User: Which surface of this DUF2283 domain-containing protein from Acetobacter does the minibinder cover?

Target: MTNKIEISYDPLADVLYLSIGHPERAVSHQDSSGLVWRNKIGADVPFAVTIIDFKDTWLSKRRNYLVNEIAHKLNISVSDVEENLPH

Starting binder: SEREERIIKQLKRLAVLQAAGINDKGVQELKEKLDRAVKDNEALQRYFRELSRRAAEFIRKIQ

Predicted structure:
Amino acid sequence: MTNKIEISYDPLADVLYLSIGHPERAVSHQDSSGLVWRNKIGADVPFAVTIIDFKDTWLSKRRNYLVNEIAHKLNISVSDVEENLPH
Amino acid sequence: SEREERIIKQLKRLAVLQAAGINDKGVQELKEKLDRAVKDNEALQRYFRELSRRAAEFIRKIQ
Repeated sequence: MTNKIEISYDPLADVLYLSIGHPERAVSHQDSSGLVWRNKIGADVPFAVTIIDFKDTWLSKRRNYLVNEIAHKLNISVSDVEENLPH
Repeated sequence: SEREERIIKQLKRLAVLQAAGINDKGVQELKEKLDRAVKDNEALQRYFRELSRRAAEFIRKIQ
């Protein structure tokens, strides 16, 4: 149950939201590449990422990096990310 | 207009960062810059309010 990948995309903003699970309380931080990660309070492993400029920046130029980074940071397989990430 | 396109991209970024609860110095400076840039542009102000509403809703649903 907690390993289900959920994705929503806001086409008006070009922002993709990807999460695993739904913790009641979380904190967010933006990394140096611009990805926004969410961690359950007290956890070291993020459960979600928000990707600003998803199509304009990430799909067009950096898809391989994005797939690998999501898989690494969320501790899920590359194939699971590939199968769920929109084209 | 290239300037308007840059402002729109920054509004998109600000809306997400605020909805995510990120409010460091960089976000505060971005907000002040954009407030000045859209001061007399009612359409961009409405657009930003809609971006903000959507970001909050998406984050609430997915988080």

Model: It covers a face of beta strands and the neighboring loops. Binder helix 1 lies against the target's Ala13, Val15 and Ile52 and forms salt bridges to Asp53 and Asp56. Helix 3 covers the target's Ser8, Asp10, Leu12 and Tyr17. All structures and binding changes here are computed by a model, not measured.

User: What does the substitution K12F do to the starting binder?

Model: Binder Lys12, in helix 1, rests against target Ala13. The variant ranks far worse and has no reliable pose. A rigid aromatic ring may fit poorly beside this loop.

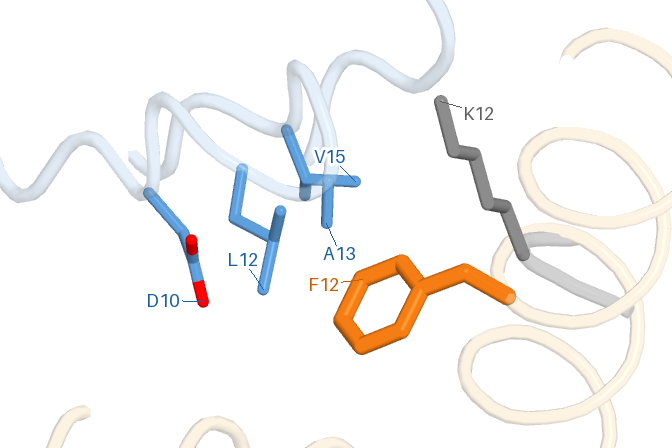
K12F near target Asp10, Leu12, Ala13 and Val15, with the old side chain gray, the new one orange and target residues blue. Each close-up shows one of several predicted models, with close polar atoms joined by dashes; only those that persist from model to model count as bonds in the text.

User: And L17A?

Model: Binder Leu17, also in helix 1, only grazes target Gln30 and Val36. This is a far poorer predicted binder. Alanine makes no lasting contact, and binder Leu51 loses target Leu12, so the larger side chain may help position the helices.

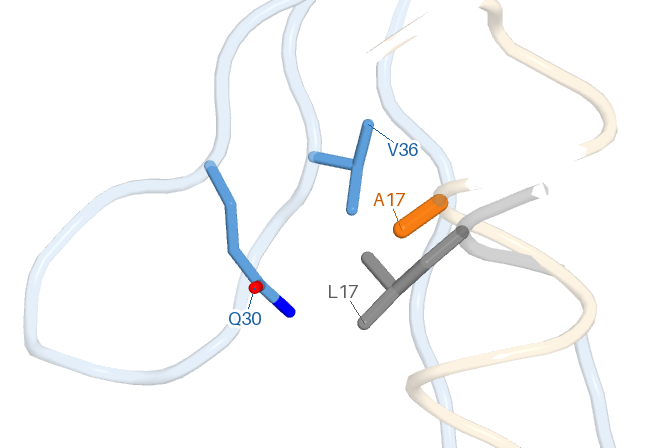
L17A beside target Gln30 and Val36.

User: What about L17P?

Model: Proline replaces the same lightly touching leucine, and the variant is predicted to bind far worse. No dependable pose emerges, plausibly because proline disrupts the helix.

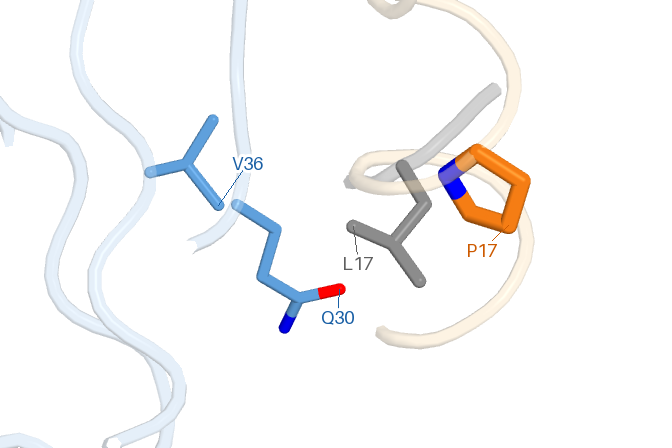
L17P beside target Gln30 and Val36.

User: How does Y47F fare?

Model: Binder Tyr47, in helix 3, leans on target Leu12. The variant ranks better and replaces the start as the reference, the design that variants are built on and compared with. Phenylalanine keeps the contact, and a ring without the hydroxyl probably suits the nonpolar leucine.

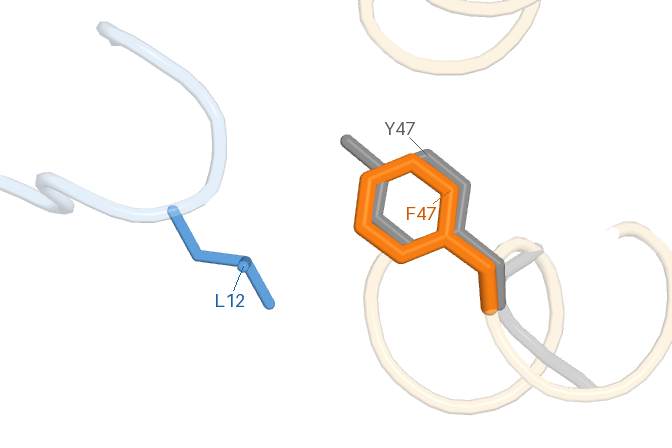
Y47F against target Leu12.

User: And F47A?

Model: This removes the ring lying against target Leu12, and it gives a poorer predicted binder. Both Ala47 and binder Leu51 lack steady contact with that leucine, suggesting that bulk helps hold the patch together.

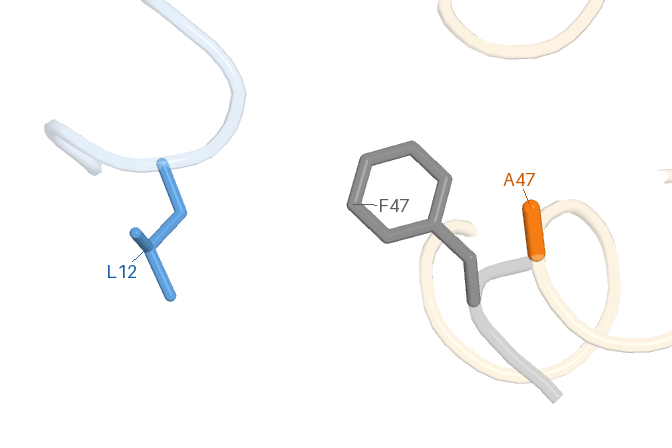
F47A near target Leu12.

User: What happens with L17T+I22S+L51Y+F58K?

Model: In the reference, binder Leu17 meets target Ile52, and Ile22, in a binder loop, meets Ser28 and His29. On helix 3, Leu51 covers target Leu12 and Ala13, while Phe58 spans Ser8, Tyr9, Asp10 and Tyr17. The variant ranks far worse. Thr17 and Ser22 hydrogen-bond to target Ser28, and Lys58 to Ser8, but binder positions 47 and 51 lose Leu12. The new bonds may not repay the lost nonpolar packing.

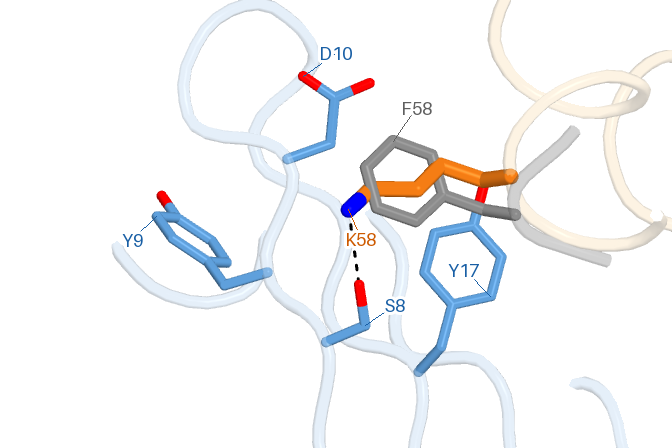
F58K with target Ser8, Tyr9, Asp10 and Tyr17.

User: And K12R+D40N+A43G+F58H?

Model: Binder Lys12 touches target Ala13 and Phe58 covers the Ser8 patch, while binder Asp40 and Ala43 have no stable contacts. Predicted binding is about the same, so the reference stays. Arg12 hydrogen-bonds to the backbone of target Leu12, and His58 to Ser8 while still touching Asp10 and Tyr17. Both positions seem to accept polar side chains.

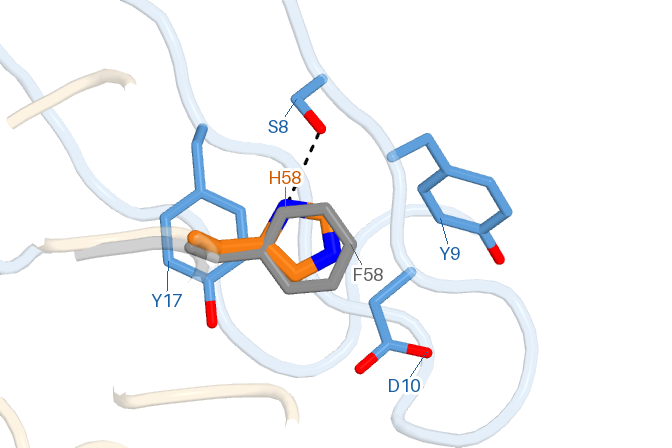
F58H with target Ser8, Tyr9, Asp10 and Tyr17.

User: What does L51F do?

Model: Binder Leu51 sits against target Leu12 and Ala13. With phenylalanine, the design is predicted to bind worse. The ring keeps only Ala13, and binder Phe47 also loses Leu12, perhaps through crowding.

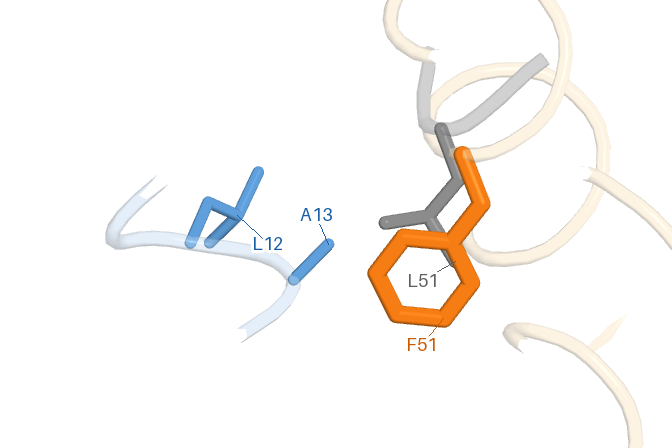
L51F beside target Leu12 and Ala13.

User: How about K12Q+A20K+I22F+K61V?

Model: Binder Lys12 meets target Ala13, Ala20 skims Ser28, Val36 and Arg38, and Ile22 meets Ser28 and His29. Binder Lys61 has no regular partner. This variant ranks far worse and cannot be placed reliably. Added bulk at 20 and 22 could clash with the strands, but no substitution is isolated.

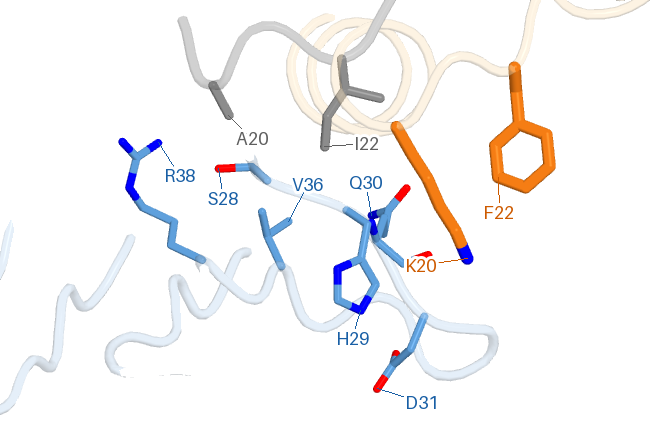
A20K+I22F overlaid on the reference pose, with target Ser28, His29, Val36 and Arg38.

User: And K12N+A20S+F47M+I62S?

Model: Besides Lys12 and Ala20, this changes binder Phe47, on target Leu12, and Ile62, on target Ser19, Arg38 and Ala48. It ranks about level and is not kept. Asn12 hydrogen-bonds to the backbone of target Ala13, and Ser62 to Arg38, possibly offsetting the loss of Leu12 packing by binder positions 47 and 51.

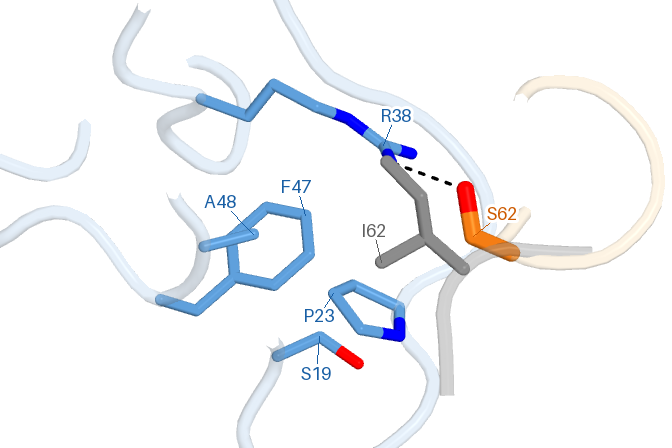
I62S among target Ser19, Pro23, Arg38 and Ala48.

User: What about R54M?

Model: Binder Arg54, in helix 3, forms a salt bridge with target Asp10 and touches Leu12. The result is a poorer predicted binder. Methionine only brushes those residues, and the missing charge pair is the likely cost.

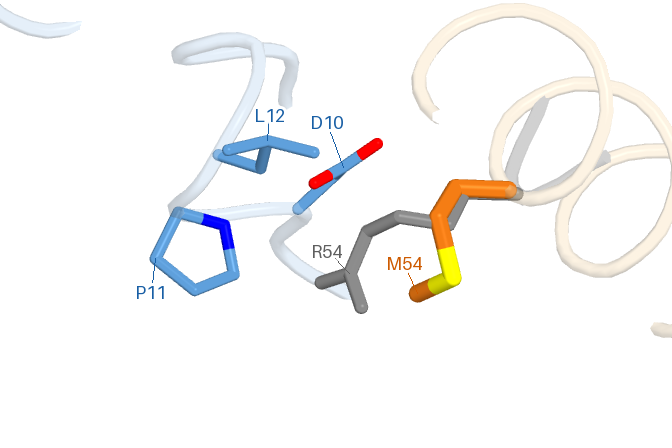
R54M near target Asp10, Pro11 and Leu12.

User: And L51R?

Model: Arginine replaces the leucine covering target Leu12 and Ala13. The variant is predicted to bind far worse, with no trustworthy pose. A long, charged side chain probably suits this nonpolar spot badly.

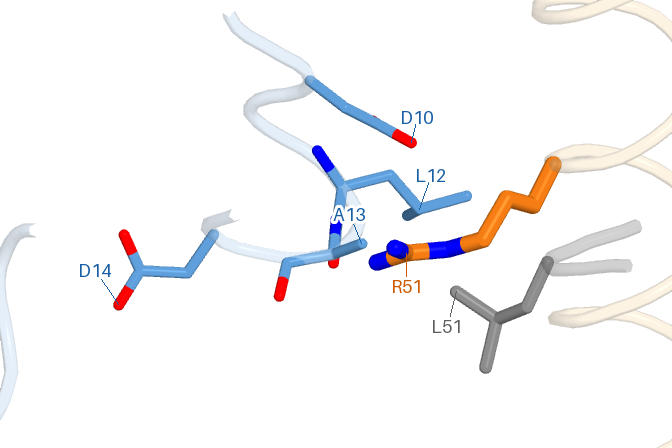
L51R overlaid on the reference pose, with target Asp10, Leu12, Ala13 and Asp14.

User: How does I22T+R54M+F58Y+Q63H fare?

Model: Binder Ile22 contacts target Ser28 and His29, Arg54 pairs with Asp10, and Phe58 covers the Ser8 patch. The binder's terminal Gln63 touches target Glu6 and makes a backbone hydrogen bond to Ser19. The variant ranks far worse. Tyr58 keeps the ring's contacts, but the other new residues hardly reach the target, and binder Phe47 and Leu51 lose Leu12. R54M, unfavorable alone, probably contributes.

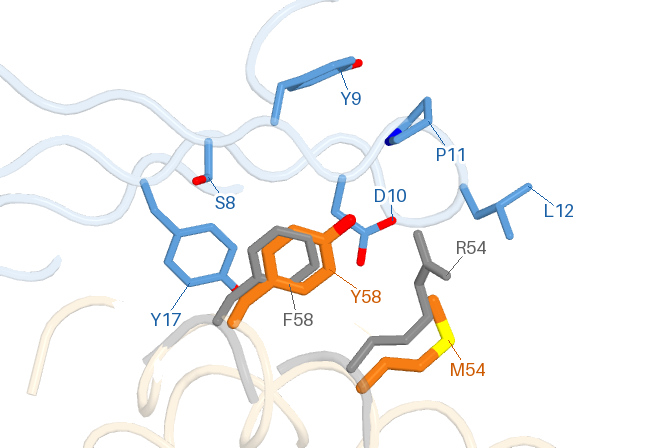
F58Y+R54M with target Ser8, Asp10, Leu12 and Tyr17.

User: What about V16T+K33E+F58Q+I62M?

Model: Binder Val16, in helix 1, lies on target Val15 and Ile52, while Lys33, in helix 2, has no steady contact. Binder Phe58 covers the Ser8 patch, and Ile62 meets target Ser19, Arg38 and Ala48. This is a better predicted binder and becomes the reference. Thr16 keeps valine's contacts, Gln58 hydrogen-bonds to target Ser8 and touches Tyr17, and Met62 lies against Tyr17 and Arg38. Binder Ile22 also gains target Val36. Flexible side chains may fit well around Tyr17, though no single substitution can take the credit.

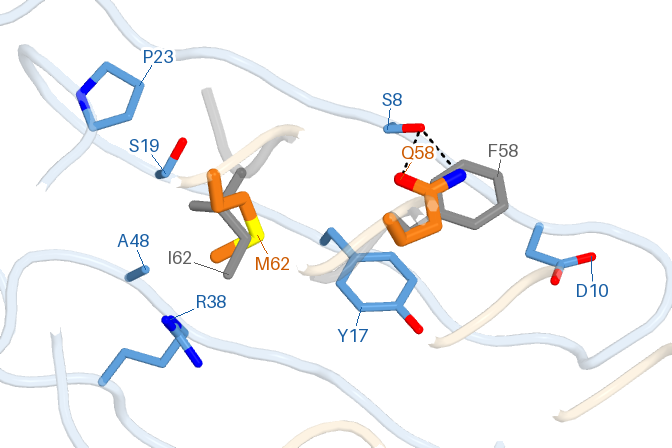
I62M+F58Q with target Ser8, Tyr17, Ser19 and Arg38.

User: And E42P?

Model: Binder Glu42 has no persistent target contact. The ranking is essentially unchanged, and the reference stays. Proline makes no contact either, and may be tolerated because it sits near the start of helix 3.

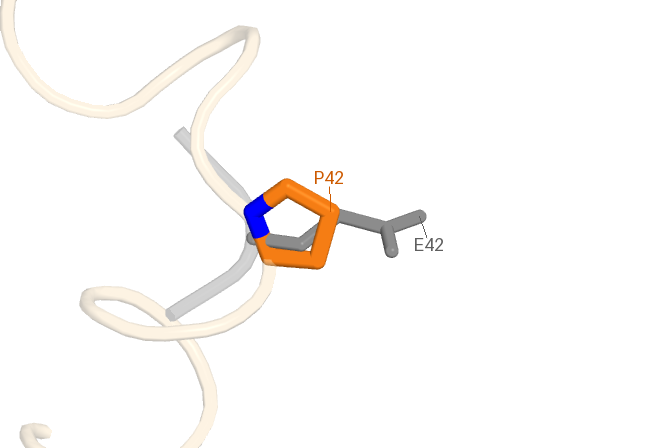
E42P, with no target residue close enough to draw.

User: What does Q63E do?

Model: Binder Gln63 now only skims target Pro23, Glu24 and Arg38. The variant is predicted to bind about as well and is not kept. Glutamate has the same faint contacts, probably too loose for its charge to matter.

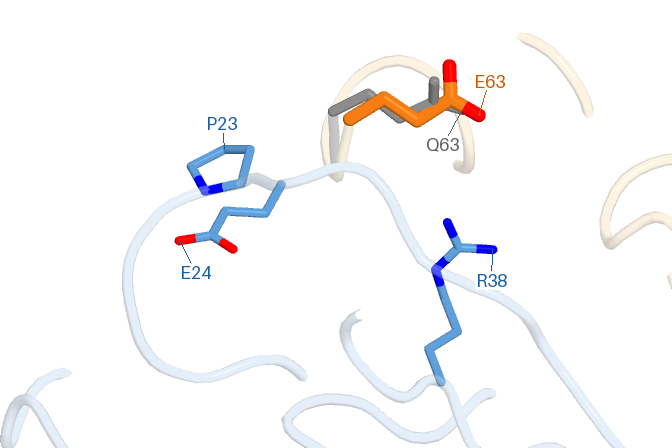
Q63E near target Pro23, Glu24 and Arg38.

User: Which design comes out best, and what does this target want?

Model: The best carries Y47F+V16T+K33E+F58Q+I62M. It ranks far better than the start and has a confidently predicted interface.

Final binder: SEREERIIKQLKRLATLQAAGINDKGVQELKEELDRAVKDNEALQRFFRELSRRAAEQIRKMQ

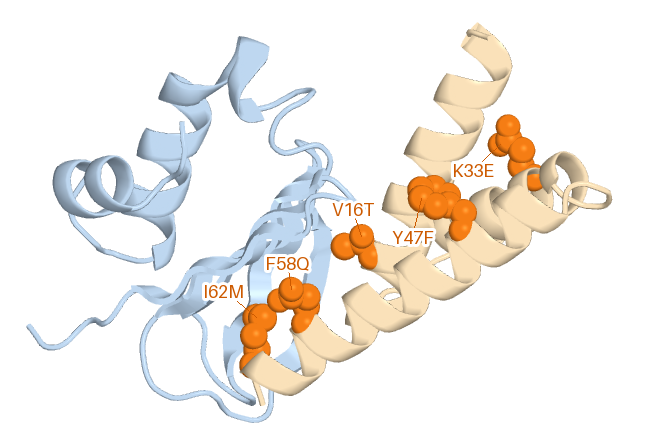
The final complex, with the target pale blue, the binder pale orange and side chains that differ from the start as orange spheres.

The predictions favor nonpolar cover for target Leu12 from binder Phe47 and Leu51, with Arg54 alongside to pair with target Asp10. On helix 1, they favor designs that keep Arg13 paired with target Asp53, a compact side chain at 16 on Val15 and Ile52, and leucine at 17. Over the strands, the best design uses nonpolar Ile22 near target Ser28, a hydrogen-bonding Gln58 at Ser8 and a flexible Met62 against Tyr17 and Arg38, though those three positions are varied only in combinations.

The predictions argue against phenylalanine at binder position 12, alanine or proline at 17, alanine at 47, aromatic or positively charged side chains at 51, and losing the charge at 54.